The surface this nanobody covers is mostly helical, with a stretch rich in methionine and phenylalanine, a few loop residues and a scattering of charged side chains. It belongs to a hemerythrin-like domain-containing protein from Alphaproteobacteria.

Target sequence: MNAHAEILSSHEDKEDLYYAVHKGLRLANARMLIALGQLDPFNENALASTVRQLCDHIDMGMSHLTHENNEVHTVVDQRLPGAADHAGEDHDHHVEAFDELRLLASELVAAEHDRPLWLRRLYQRFALFVADDFQHMHEEETVIMPKIEACFSAAEITGIRERIVAGIAPEKMVLFSRAMLGAASRPERIDMVTGMKAGMPGDVFRGFMANVMGAPWSFGQWDELEAQLC

Starting nanobody: EVQLVESGGGLVQPGRSLTLSCAASGFTVTNNVMTWYRQAPGKQRELVAFILNGSITYADSVKGRFTISRDNAKNSIYLQMNSLRPEDTALYYCAAIRFAGRNGRPARQYWGQGTQVTVSS

Modelled complex:
Amino acid sequence: MNAHAEILSSHEDKEDLYYAVHKGLRLANARMLIALGQLDPFNENALASTVRQLCDHIDMGMSHLTHENNEVHTVVDQRLPGAADHAGEDHDHHVEAFDELRLLASELVAAEHDRPLWLRRLYQRFALFVADDFQHMHEEETVIMPKIEACFSAAEITGIRERIVAGIAPEKMVLFSRAMLGAASRPERIDMVTGMKAGMPGDVFRGFMANVMGAPWSFGQWDELEAQLC
Amino acid sequence: EVQLVESGGGLVQPGRSLTLSCAASGFTVTNNVMTWYRQAPGKQRELVAFILNGSITYADSVKGRFTISRDNAKNSIYLQMNSLRPEDTALYYCAAIRFAGRNGRPARQYWGQGTQVTVSS
């Protein structure tokens, strides 16, 4: 039913602009929350590593919301005035949250005596952001995406995705790919990696995967898949 | 429309230097995986260098002698080739990998026409 039904009329093989990347962002939020909660702020190596992870997380989040503002909300507002207003307001609040998180991380790193206090503030602020972000992503998936499906052709939706991707530098692509591969089911992961291998020269593919997953890959099931994809 | 145009090839003596350029239009070099390849007569095409995630990868045969760089203002990449050897003789290609998905899935690969480098005494 699934593929044949998706080809039949109403969707025109319309892709979902949110689900796969949001599954990755939800995982990234959960991983970052766990890392902050487990951080010993007096272990200098762990502190540096965790703050670097947070900065990468913020960079990925800023990139994601910027792409949605520039490529999704603009065209949605042109055809459905006001439909993206609440999501746009959420993004404004997320920018503020990211600024606050960067400041709290900076204070944590600079603290000589009050590191547990600054870590607690950072953790609590991040936890609030995660709650807000989960609710925000749910709205985009369940309110905005259906409006897009109803009012845009498959070709128009593909165009939105293409413009988003054209604006993503390779270093950000590594961050998104890491999150999305980590959150993917086995069939989704096989499809993603097969597509990468098919479209990249072997050395570039191996370099990209080494940046995404490390070398060697961290999952047992990936070892078997990698051998078949070579 | 996407174009990659290589230039800077020529005939040089062993031990000398040469700089190849690749000018891109229709996309930005900063948002794509930019790659240099070469193909010697009768040989398969081989990777020379690429930039990914702020990191640069070189083929072992050119490490320490070749340098890839990027000029965002001119939307171009370069290959500085020092200490050239006769085995570096090849047609040199610039290539770009554009992405199709946020998961890193590529759309397709674009190639330039190539520029000939000949190293002989």

Every structure and binding call here comes from prediction, not measurement. Residues are numbered sequentially along each chain, not by an antibody scheme. Each variant is built on and compared with the template, meaning the best design so far.

The first variant is N32->P + G104->A. In the binder's CDR1, N32 only grazes target P170, while G104 in CDR3 hydrogen-bonds through its backbone to target S177. Scoring the pair suggests poorer predicted binding, so the template stays. No reliable bound pose emerges. Both mutations restrict the backbone, which may keep the loops from fitting the target.

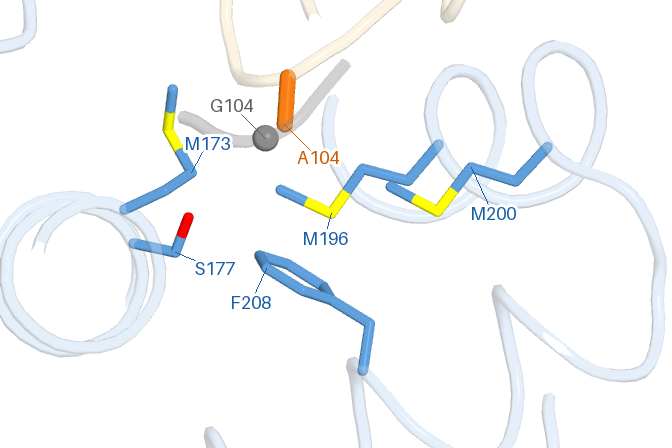
G104->A beside target M173, S177 and M196, with the old residue in gray, the new one in orange and target residues in blue. The close-ups each come from a single predicted structure, whose polar contacts are dashed; the description keeps to bonds found in a majority of the models.

A100->M + N103->I changes CDR3 alone. The backbone of A100 hydrogen-bonds to target R161; N103 makes a backbone hydrogen bond to target S177 and rests against M180 and M192. The computed verdict is unfavorable. The nanobody cannot be placed with confidence, so it is unclear which of the more hydrophobic side chains causes trouble.

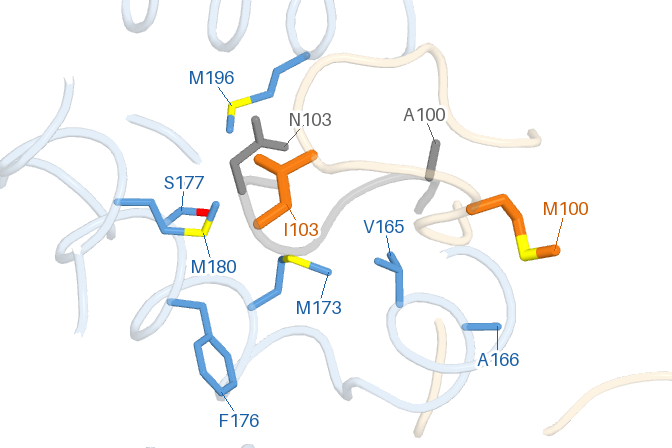
A100->M + N103->I with target V165, S177, M180 and M196.

N32->V + N53->Q pairs the lightly engaged N32 with CDR2's N53, which lies against target E171 and V174 and hydrogen-bonds to N211. Predicted affinity drops sharply, and there is no convincing pose. Glutamine's extra carbon could push the amide out of register with N211, though valine at position 32 may be just as responsible.

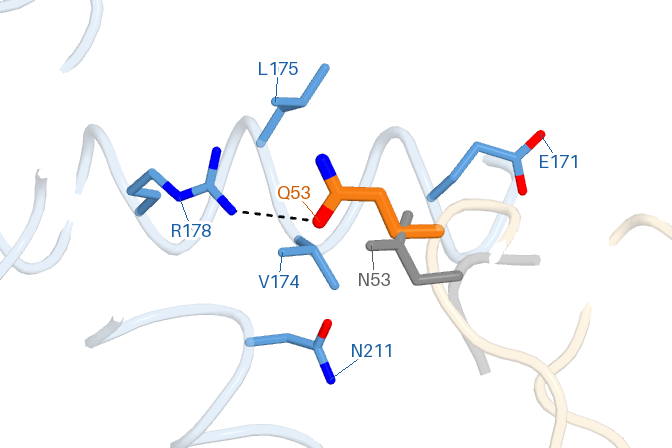
N53->Q with target E171, V174 and N211.

A100->L + N103->S returns to the binder residues whose backbones bond to target R161 and S177. Scoring points to much poorer predicted binding, again without a dependable pose. Serine may be too short to cover target M180 and M192 as asparagine does, or leucine may crowd the loop.

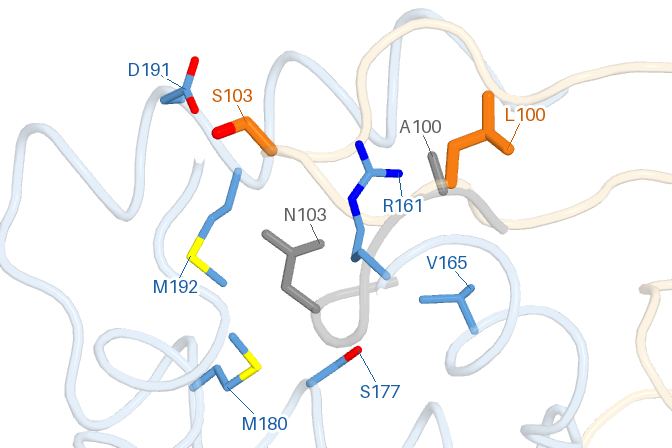
A100->L + N103->S laid onto the template's pose, with target R161, S177, M180 and M192.

In L52->N + P106->S, both original residues make nonpolar contacts: L52 with target F208, and P106 with target M196, G199 and M200. The modelled verdict is strongly unfavorable, and the complex is left uncertain. Small polar side chains probably cover this greasy surface poorly, but the loss cannot be assigned to either one.

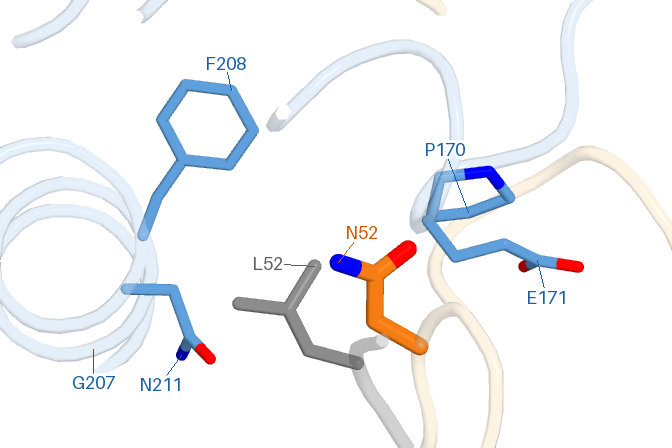
L52->N laid onto the template's pose, with target P170, F208 and N211.

N53->M + F99->W replaces the binder's hydrogen-bond partner for target N211, along with a CDR3 ring nestled among target P170, M173 and F208. Expected affinity is far lower, so the starting design remains the template. No trustworthy pose shows why. Methionine cannot reproduce the amide's hydrogen bond, and tryptophan may be too bulky for the space phenylalanine fills.

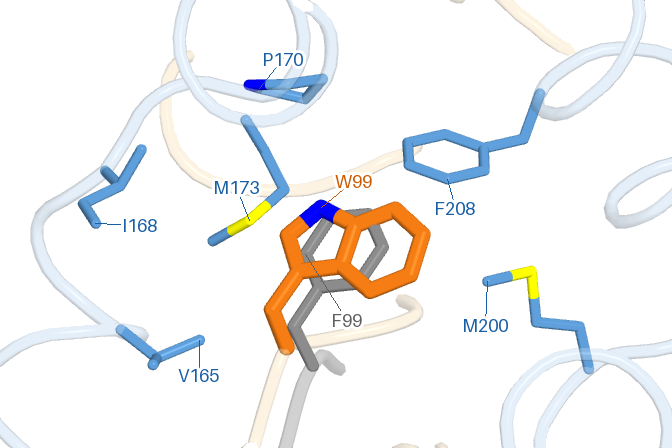
F99->W among target P170, M173, M200 and F208.

Next is R105->L + P106->E. Binder R105 forms a salt bridge with target D191 and hydrogen-bonds to its backbone, while P106 sits on target M196, G199 and M200. Scoring suggests much better predicted binding, and this variant becomes the template.

L105 gives up D191 and settles among target S177, M180, L181, M192 and M196, while E106 touches target G195. Nearby, binder A107 meets target M200, R108 forms a salt bridge with target E162, and Q109 bonds to the backbone of target G199. Binder N53 and F99 lose touch with V174 and P170, respectively. Burying leucine among flexible methionines plausibly outweighs the old salt bridge, though removing the proline may also let CDR3 rearrange.

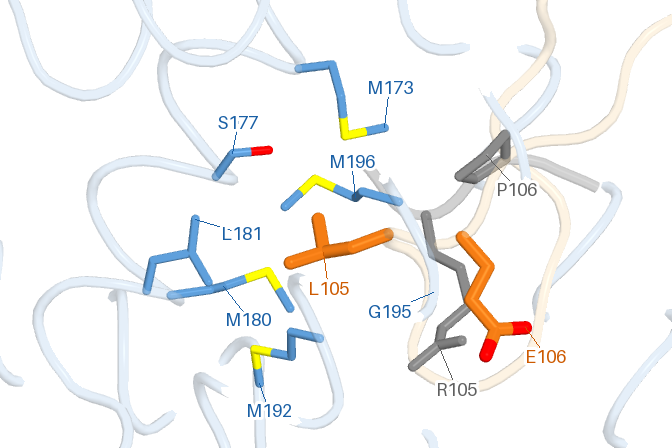
R105->L + P106->E with target M180, L181, M192, G195 and M196.

A100->N + L105->M alters that leucine in the methionine cluster, together with the alanine whose backbone bonds to target R161. The predicted verdict is unfavorable, and neither mutation is kept. Both new residues retain the old partners, so local contacts explain little. Elsewhere, binder F99 gains target M196, but F50 leaves target D203 and the R108 salt bridge disappears. Methionine's flexibility may make it costlier than leucine to hold in place.

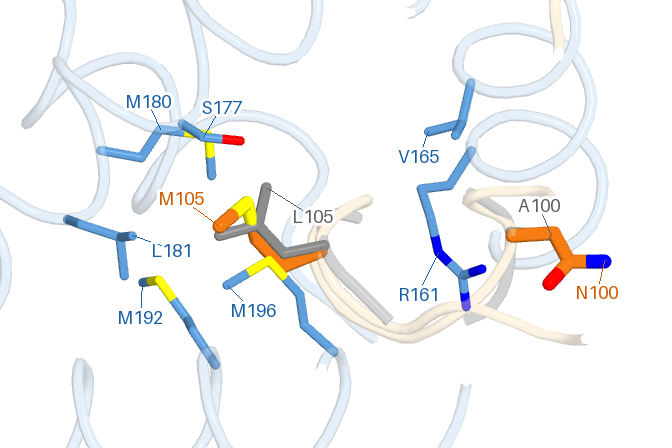
A100->N + L105->M with target R161, M180, L181 and M192.

G104->E + Q109->F replaces a glycine that now only brushes target R161, V165 and M173, and a glutamine that bonds to the backbone of target G199 and contacts P201. Computed affinity goes down. E104 lies against target R161, V165 and M180, while F109 keeps P201 but loses the hydrogen bond. The F50 contact with target D203 and the R108 salt bridge also vanish. The lost bonds, or a charge brought close to nonpolar residues, could account for the decline.

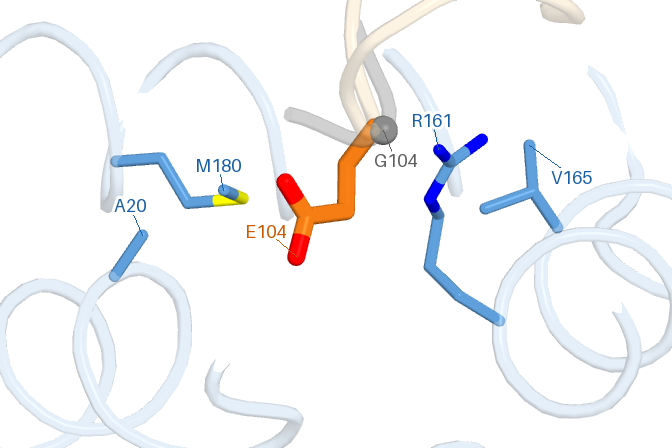
G104->E with target A20, R161, V165 and M180.

In N31->G + F99->D, the outgoing asparagine touches target G167, and the phenylalanine sits among target M173, M200 and F208. Scoring suggests far weaker predicted binding, with no credible pose. Burying aspartate in that hydrophobic spot is likely expensive, and glycine may loosen CDR1 as well.

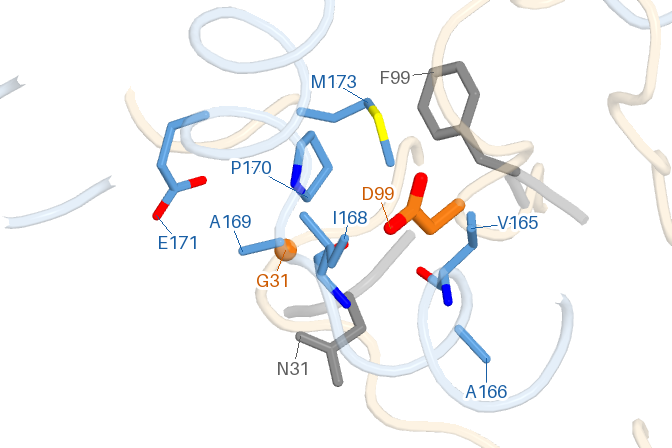
N31->G + F99->D laid onto the template's pose, with target A166, I168, P170 and M173.

V33->Y + R98->A enlarges a valine that leans on target P170 and trims an arginine that scarcely reaches target A166. The computed verdict is strongly unfavorable, and the binder's placement is unresolved. Tyrosine may not fit against P170, or R98 may support the shape of CDR3 in ways its target contacts do not reveal.

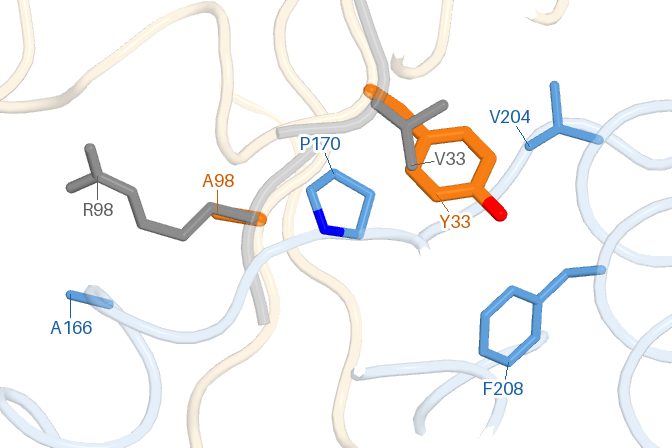
V33->Y + R98->A with target A166, P170, V204 and F208.

F99->H + A100->W changes the ring against target M173, M200 and F208 and its neighbor bonded to target R161. Predicted affinity falls steeply, leaving the template unchanged. H99 keeps M173 and F208 and trades M200 for M196. W100 spreads over target V165, M173, F176 and M180, but its backbone bond to R161 is gone, as is the R108 salt bridge. The added packing apparently cannot repay those losses and a more polar ring at position 99.

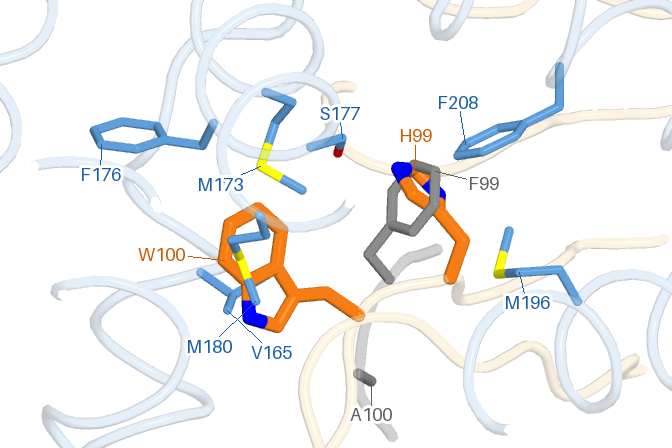
F99->H + A100->W with target V165, M173, F176, M196 and F208.

F50->Y + Q109->S involves a CDR2 ring resting on target D203 and V204, and the glutamine beside target G199 and P201. Scoring indicates better predicted binding, so both mutations enter the template. Y50 keeps only V204. S109 preserves the hydrogen bond to G199 and adds a backbone-to-backbone one. Binder A107 also pairs backbones with target G195, while I97 reaches target M200 and framework W111 reaches target P201. The shorter serine may let the chains draw closer, although tyrosine's share cannot be separated.

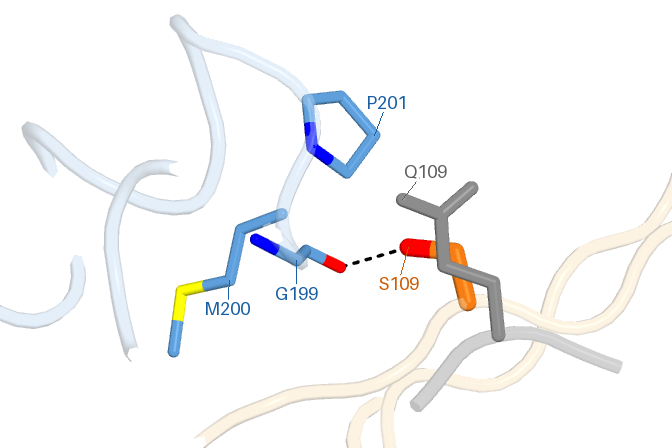
Q109->S with target G199, M200 and P201.

For A100->V + G101->D, the template's A100 now just skims target R161 and V165, and G101 supplies the backbone hydrogen bond to R161. The modelled verdict is favorable, and the pair is carried forward. V100 takes over that backbone bond, while D101 forms a salt bridge with R161 despite sitting near the like charge of target E15. Binder R102 gains target V21 and I168, and V33 gains target V204, though E106 and A107 let go of target G195. The new charge pair is a plausible reason, but valine may also help shape the loop.

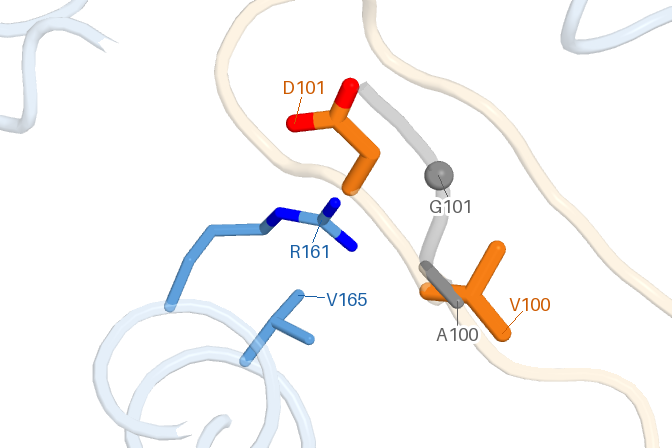
A100->V + G101->D with target R161 and V165.

The best design overall carries F50->Y + A100->V + G101->D + R105->L + P106->E + Q109->S. It is predicted to bind far better than the start, with a confidently modelled interface.

Final nanobody: EVQLVESGGGLVQPGRSLTLSCAASGFTVTNNVMTWYRQAPGKQRELVAYILNGSITYADSVKGRFTISRDNAKNSIYLQMNSLRPEDTALYYCAAIRFVDRNGLEARSYWGQGTQVTVSS

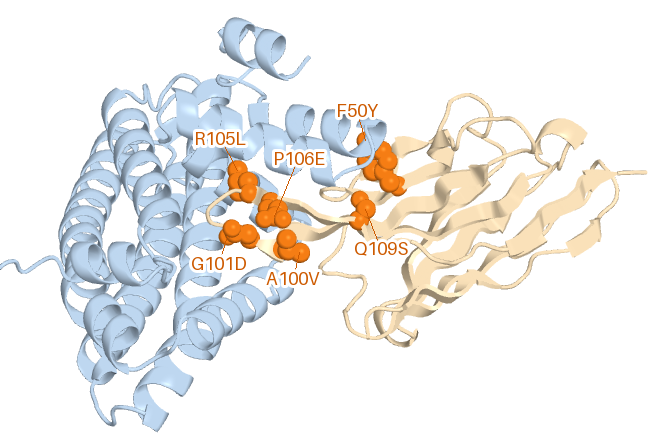
The whole final complex, with the target in pale blue, the binder in pale orange and side chains that differ from the start as orange spheres.

For this target, the predictions favor well-sized hydrophobic anchors in CDR3: leucine at binder position 105 among target M180, L181, M192 and M196, and phenylalanine at 99 against target M173, M200 and F208. Around them, they favor a compact valine at 100 and an acidic residue at 101 facing target R161, plus a small hydrogen-bonding residue at 109 beside target G199. Binder V33, Y50 and L52 cover target P170, V204 and F208, while N53 bonds to target N211.

Because the mutations come in pairs, each single-position preference is an inference. With that caution, the predictions argue against polar or oversized residues at binder position 99, long or bulky side chains at 100, large rings at 33 or 109, and replacing L52, N53 or G104.